# Changing a nanobody against an ATPase F subunit

The target is the vacuolar H+-transporting two-sector ATPase F subunit from Synergistaceae.

Target sequence: MDIRNHKGIGALGDYESVLPFQAIGLDTVVVSSEDGDDEVLNAIRKFRTGNYAILFVTEAIYAKFRDVLDEVNDAEDLTVVPMPGIGGSMGLGMQSIRKCVERAVGMDIFAVQ

Starting nanobody, numbered sequentially along the chain: QVQLVEYGGGSVQAGGYLRLSCVASGSSFTFNIMGWYRQAPGKERELVASILSDGDTNYADSVKGRFTISRDNAKNTVYLQMNSLKPEDTAVYYCAALYIGSRVTRYWGQGTQVTVSS

Folding the sequences together gives this model.
Amino acid sequence: MDIRNHKGIGALGDYESVLPFQAIGLDTVVVSSEDGDDEVLNAIRKFRTGNYAILFVTEAIYAKFRDVLDEVNDAEDLTVVPMPGIGGSMGLGMQSIRKCVERAVGMDIFAVQ
Amino acid sequence: QVQLVEYGGGSVQAGGYLRLSCVASGSSFTFNIMGWYRQAPGKERELVASILSDGDTNYADSVKGRFTISRDNAKNTVYLQMNSLKPEDTAVYYCAALYIGSRVTRYWGQGTQVTVSS
């Protein structure tokens, strides 16, 4: 994994869930688990082919597309991470989002041997 | 022009100690992750220690209990206190810093030699 290629970090999910990730500078794609399967799978493919190290997805999307996303995690360089749950909760602040992103990057990019 | 500059390398006898520092300049931001890697001749570069912006740390098993990483966000500086040094700690030590914006960017220092003689 070569960080000099400026690999991206993405987030995929409903508007309210991805907005905090967009606010801290991540690439986001808005989809809903209510959208057609093809739209969600196309968004996943864009991140798989788009020079990304990490993709955050909402728990709802992860649950619905678990087989595909687990296969990506097992077989590909892209690491897919469930987003912290923010639906209906006032408990997620910007600090929590930043910490989640920092930990995911630290586990994947910074700590790679 | 982000630059990372390492200080504090040198030669020391086994059982001794050194303190490395790395000063980052040319940034208007705080790095999300800072850390130290090392590379001995003929070996691959390995992570020694890392520290998140909130102070959470991670260490390689080979240095746990002997090395301590710390950072001063106001000075954009990361430190590595190296105690109970062993000849196998001999390597070039590289400072690394990582910024998470729309892309993930890692910056490297030029390295400082640490030599531990028996």
């Amino acid at each position: 994994m070569d960080i000099r290629n400026h690999k991206g970090i993405g987030a995929l999910g409903d508007y309210e869930s991805v907005l905090p990730f967009q606010a801290i500078g991540l690439d986001t794609v808005v989809v809903s688990s209510e959208d057609g399967d093809d739209e969600v799978l196309n968004a996943i493919r864009k991140f798989r082919t788009g020079n990304y190290a990490i993709l955050f997805v909402t728990e709802a999307i992860y649950a619905k597309f678990r087989d595909v996303l687990d296969e990506v995690n097992d077989a590909e360089d892209l690491t897919v991470v469930p987003m912290p749950g923010i639906g209906g909760s006032m408990g997620l602040g910007m600090q929590s989002i930043r910490k989640c992103v920092e930990r995911a990057v630290g586990m994947d990019i910074f700590a790679v041997q | 022009q982000v630059q990372l500059v390492e200080y504090g390398g040198g030669s020391v006898q086994a059982g001794g100690y050194l303190r490395l520092s790395c000063v980052a300049s040319g940034s208007s931001f705080t790095f999300n992750i800072m850390g130290w890697y090392r590379q001995a001749p003929g070996k691959e570069r390995e992570l020694v220690a890392s520290i998140l912006s909130d102070g959470d740390t991670n260490y390689a098993d080979s240095v746990k209990g002997r090395f301590t990483i710390s950072r001063d966000n106001a000075k954009n500086t990361v430190y590595l206190q190296m105690n109970s040094l062993k000849p196998e700690d001999t390597a070039v030590y590289y400072c690394a810093a990582l910024y998470i914006g729309s892309r993930v960017t890692r910056y490297w220092g030029q390295g400082t030699q640490v030599t531990v003689s028996s």

All structures and binding outcomes here come from computed models of the complex, not from measurement.

## CDR1, CDR2 and the target's helical surface

What happens if the binder changes from I to L at position 33 and from D to S at position 54? The mutant scores below the starting design. In CDR1, I33 packs against the target's V105 and F110, while D54 in CDR2 forms a salt bridge with the target's K99. Leucine branches differently and serine has no charge, so either could be responsible, and the mutant has no reliable pose to tell them apart.

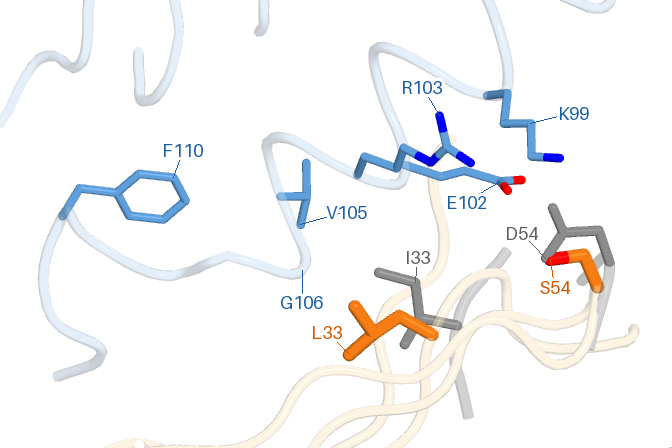
I to L at position 33 and D to S at position 54 near the target's K99, V105 and F110, with old side chains gray, new ones orange and target residues blue. Each close-up shows one of several predicted models, with close polar atoms joined by dashes; a bond that most other predictions lack is treated as absent in the text.

How does I to R at position 33 fare alongside T to Y at position 105? The calculation disfavors the pair and finds no convincing placement. Arginine would bring a charge to the target's nonpolar V105 and F110. In CDR3, tyrosine needs much more room than T105, which rests against the target's H6. Both are plausible costs.

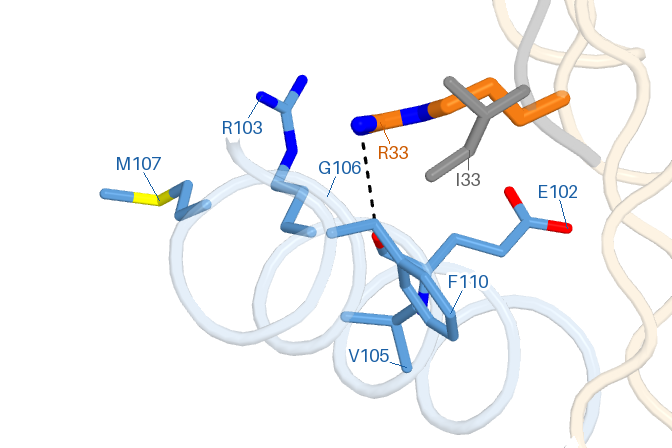
I to R at position 33, with the target's V105, M107 and F110.

What about S to Y at position 53 with D to L at position 54? These CDR2 changes are predicted to be harmful, leaving the binding geometry uncertain. The binder's S53 hydrogen-bonds to the target's E102, next to the salt bridge from D54 to the target's K99. Larger, more hydrophobic side chains probably suit this charged patch less well.

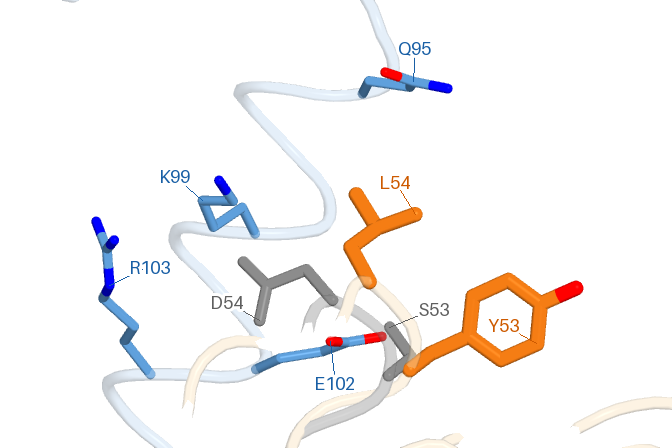
S to Y at position 53 and D to L at position 54, with the target's K99, E102 and R103.

Does G to A at position 35 make a difference? The calculation favors it, and this mutant becomes the best design so far. G35 in CDR1 only grazes the target's F110, and alanine makes no consistent contact, so the position's own contacts do not explain the gain.

Elsewhere, the binder's L47 trades the target's A111 for I109 and gains a backbone hydrogen bond to Q113, while S53 gains one to the target's E102. The binder's I33 and Y37 stop packing against F110. The added methyl group may shift how the nanobody sits.

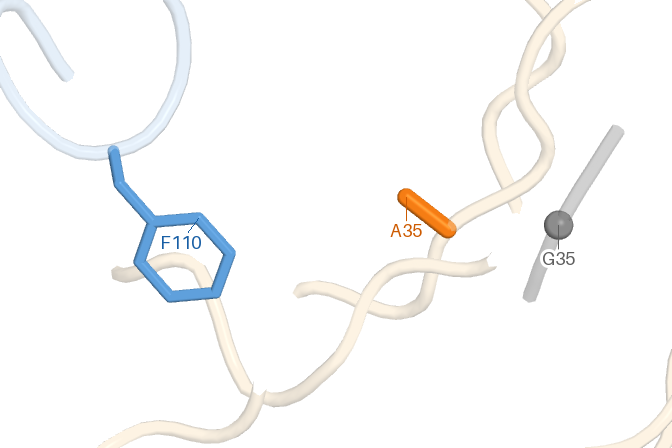
G to A at position 35, with the target's F110.

With A35 in place, what follows from D to S at position 54 and R to I at position 106? The mutant scores far below the best design so far and has no dependable pose. D54 now forms a salt bridge with the target's R103, though it also lies near the like charge of E102. Serine would remove both the attraction and the repulsion. The binder's R106, in CDR3, only brushes the target's I3 and I109, and its share of the loss is unknown.

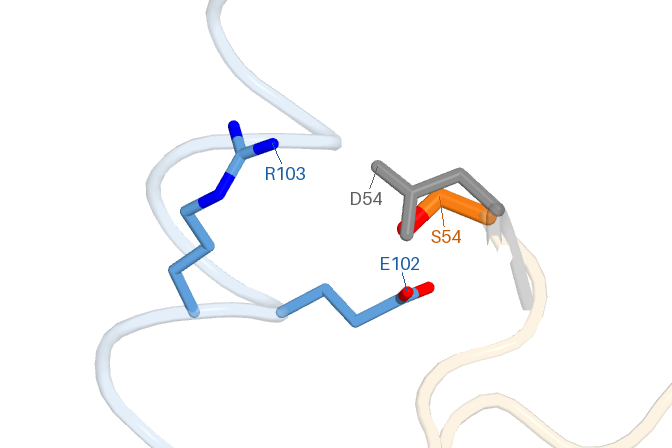
D to S at position 54, laid onto the earlier design's pose, with the target's E102 and R103.

What is the effect of L to P at position 98? It is predicted to be very harmful, and the model cannot place the binder with confidence. L98 has only marginal contact with the target's V105 and I109, so lost packing seems too small an explanation. Proline restricts the backbone and lacks an amide hydrogen, which may distort the base of CDR3.

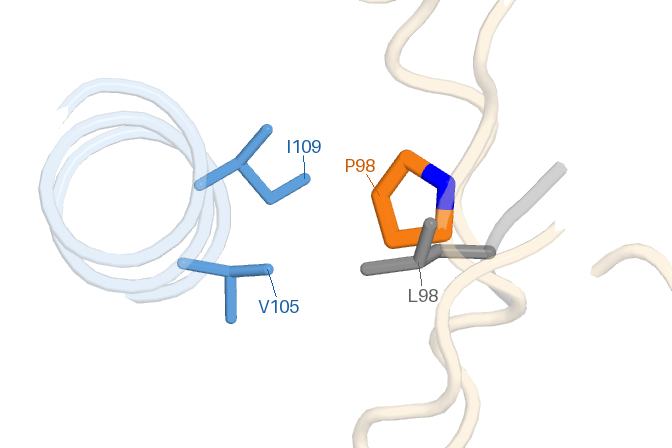
L to P at position 98, with the target's V105 and I109.

How do L to D at position 52 and D to E at position 54 work together? The calculation strongly disfavors them, yielding no trustworthy pose. The binder's L52 packs against the target's E102, so aspartate would put one acid beside another. Glutamate at 54 keeps the negative charge but extends its reach, also near E102. Repulsion is a reasonable guess, though neither change is isolated.

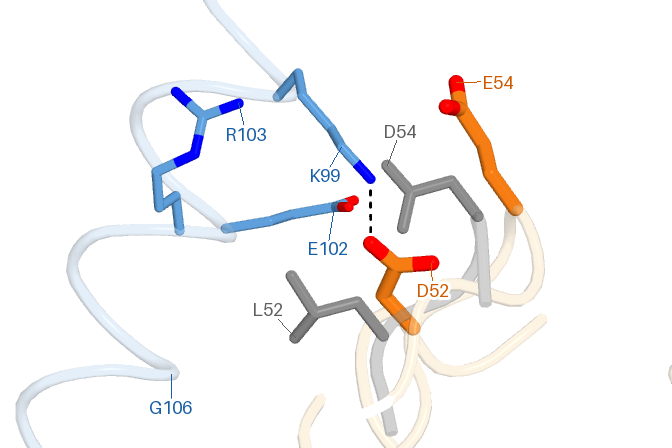
L to D at position 52 and D to E at position 54, with the target's K99, E102 and R103.

What does N to K at position 32 do? This mutant scores far below the best design so far, with its placement unresolved. N32 in CDR1 both packs against the target's E102 and hydrogen-bonds to it. Lysine offers an opposite charge, but it may be too long to reproduce the fit of the compact amide.

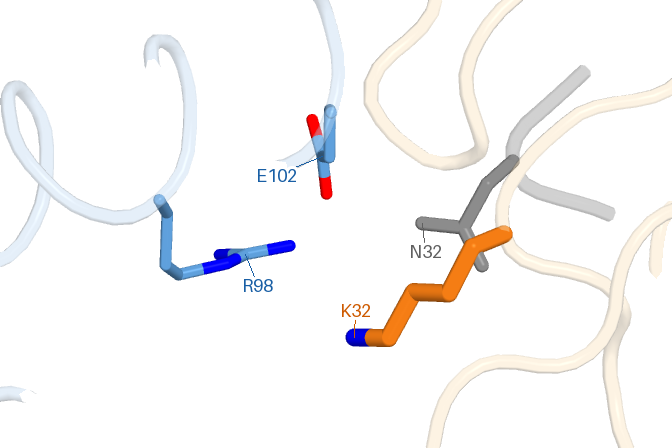
N to K at position 32, with the target's R98 and E102.

What comes of L to H at position 52 combined with L to W at position 98? The pair is predicted to be helpful, and both changes carry forward in the best design so far. Where L52 only packs against the target's E102, H52 packs against and hydrogen-bonds to both E102 and R103. Histidine can donate and accept hydrogen bonds, which suits these opposite charges. The broad ring of W98 packs against the target's I109, which leucine scarcely reaches. The credit cannot be divided from this mutant alone.

Other contacts shift too. The binder's R106 gains backbone and side-chain hydrogen bonds with the target's N5. The binder's R103 gains a bond to the backbone of the target's H6 but loses a salt bridge with D27. The binder's L47 loses its bond to the target's Q113, and D54 no longer crowds the target's E102.

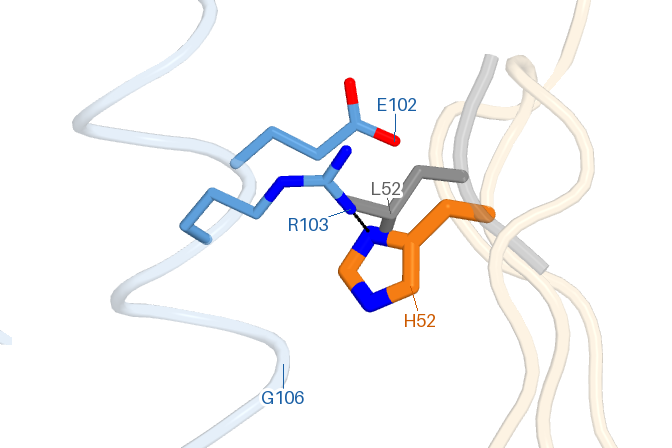
L to H at position 52, with the target's E102, R103 and G106.

## Around CDR3 and the target's N-terminal strand

How does the design respond to T to G at position 105? The calculation disfavors it heavily and gives no reliable complex. The binder's T105 hydrogen-bonds to the target's H6. Glycine removes the hydroxyl group and makes the backbone more flexible, and either effect could loosen CDR3 from the target's strand.

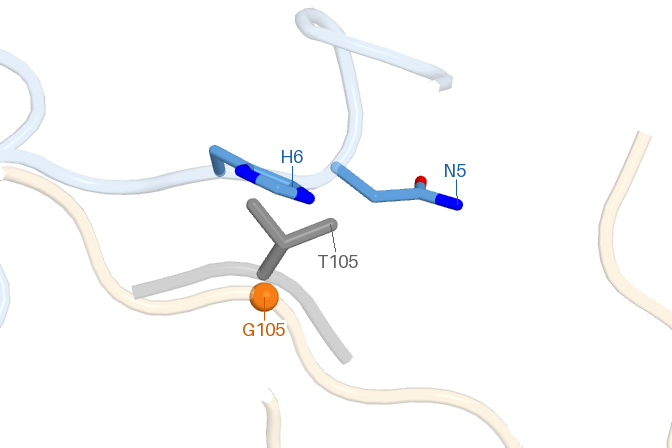
T to G at position 105, with the target's N5 and H6.

What if position 35 goes from A back to G? The mutant scores above the best design so far and replaces it. Neither residue contacts the target consistently. The binder's framework residue W108 gains a hydrogen bond to the target's N5, while S53 loses its backbone bond to the target's E102. Alanine is favored with leucines at 52 and 98, and glycine with H52 and W98, so the preference seems to depend on the surrounding residues.

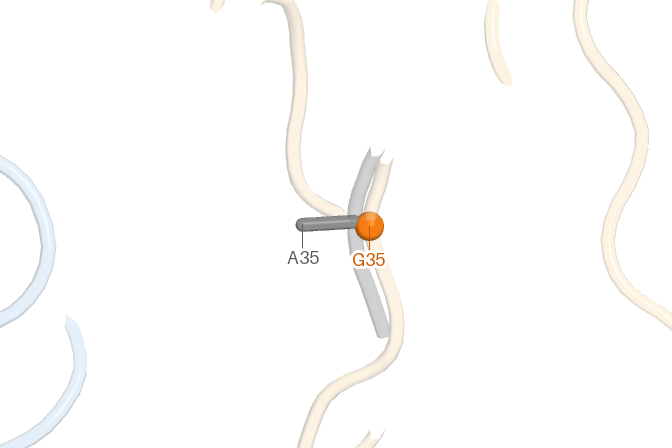
A to G at position 35, with no target residue close enough to be drawn.

Now with G35 restored, how does S to R at position 53 fare with R to D at position 103? The combination is predicted to be very harmful, and no credible pose emerges. S53 is by now only just in contact with the target's E102. The binder's R103, however, lies along the target's H6, K7 and G8 and hydrogen-bonds to the side chain and backbone of H6. Aspartate is shorter and opposite in charge, with the target's D27 nearby. That makes it the likelier cause, although a bulky arginine at 53 could contribute.

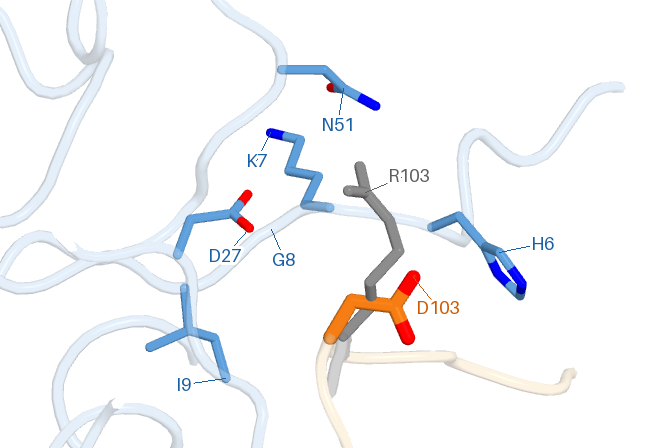
R to D at position 103, with the target's H6, K7, G8 and D27.

What results from G to Y at position 101? The score falls far below that of the best design so far, and the pose is uncertain. G101 in CDR3 makes only glancing contact with the target's L26, which does not explain the drop. The loop may need glycine's backbone freedom, or it may lack room for a ring.

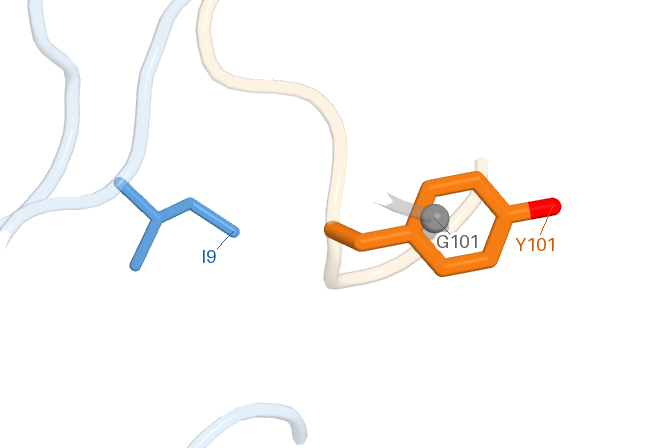
G to Y at position 101, laid onto the earlier design's pose, with the target's I9.

And V to P at position 104? The calculation strongly disfavors this mutant and cannot settle where it sits. The binder's V104 makes a backbone-to-backbone hydrogen bond with the target's K7, while its side chain packs against the target's I9 and V105. Proline is also nonpolar, but it cannot donate a backbone hydrogen bond and fits poorly in strands, so it probably disrupts this pairing.

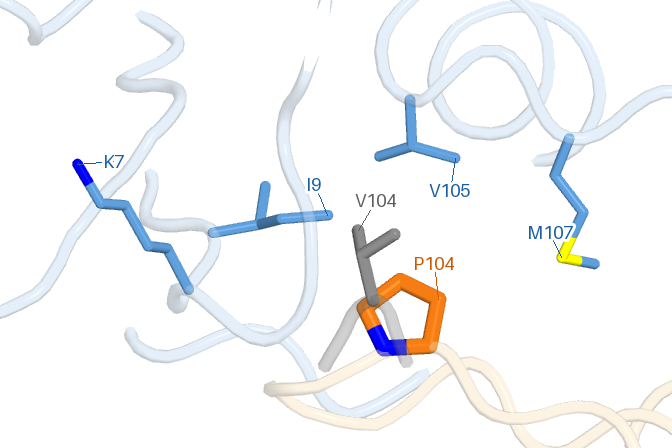
V to P at position 104, with the target's K7, I9 and V105.

What does W to V at position 98 bring? The change is predicted to be very harmful. W98 packs against the target's I109, whereas valine, like the original leucine, merely skims V105 and I109. The binder's L47 also loses its packing on I109, and S102 its packing on the target's G25. Hydrophobicity alone appears insufficient here, and tryptophan's size may help seat other parts of the binder.

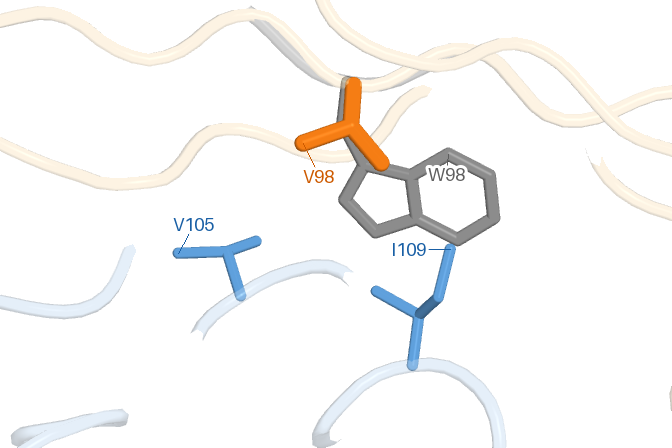
W to V at position 98, with the target's V105 and I109.

How does R to S at position 106 turn out? It scores far below the best design so far. Serine keeps the backbone pairing with the target's N5 and also hydrogen-bonds to that residue's backbone. However, arginine's packing against N5 disappears, as does the bond from the binder's W108 to N5. The long side chain probably provides support that a small polar one cannot.

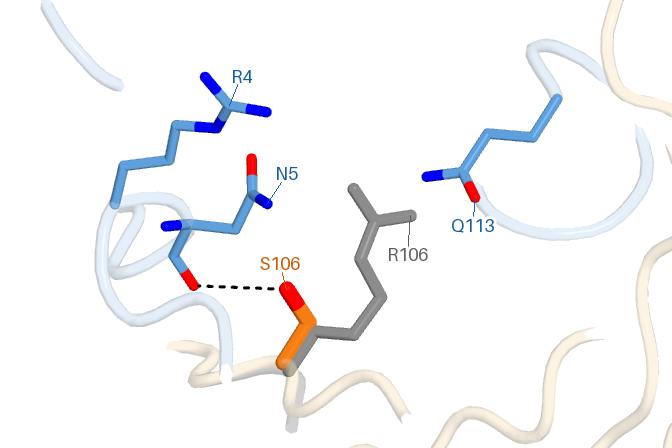
R to S at position 106, with the target's R4, N5 and Q113.

## The whole interface

The best design overall carries L to H at position 52 and L to W at position 98, with the original glycine at 35. It scores far above the starting nanobody, and its predicted interface is of moderate confidence.

Its sequence is: QVQLVEYGGGSVQAGGYLRLSCVASGSSFTFNIMGWYRQAPGKERELVASIHSDGDTNYADSVKGRFTISRDNAKNTVYLQMNSLKPEDTAVYYCAAWYIGSRVTRYWGQGTQVTVSS

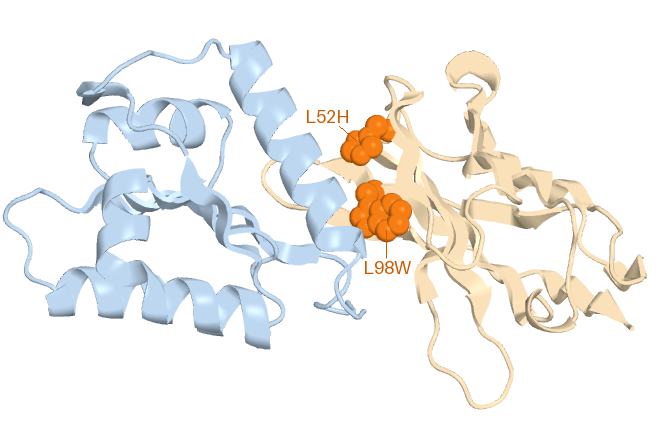
The whole final complex, with the target pale blue, the binder pale orange and the side chains that differ from the start as orange spheres.

Along the target's N5 to I9, the predictions favor a CDR3 that combines backbone pairing with well-matched side chains. That means a long, basic R103, a nonpolar V104, a hydrogen-bonding T105 and a long, polar R106, with W108 also bonding to the target's N5.

On the target's V105, I109 and F110, they favor mostly nonpolar packing, supplied by the binder's I33, L47, I100 and a large aromatic W98, with N58 also resting on F110. Around the target's E102, they favor polar side chains of moderate size, such as the binder's N32 and H52. Alongside H52 and W98, glycine is preferred at position 35.

The calculations argue against proline at binder positions 98 and 104, lysine at 32, tyrosine at 101, and smaller side chains at 98, 105 and 106. Replacing I33, S53 or D54, or placing an acid at 52 or 103, is also disfavored, but that evidence comes only from paired changes.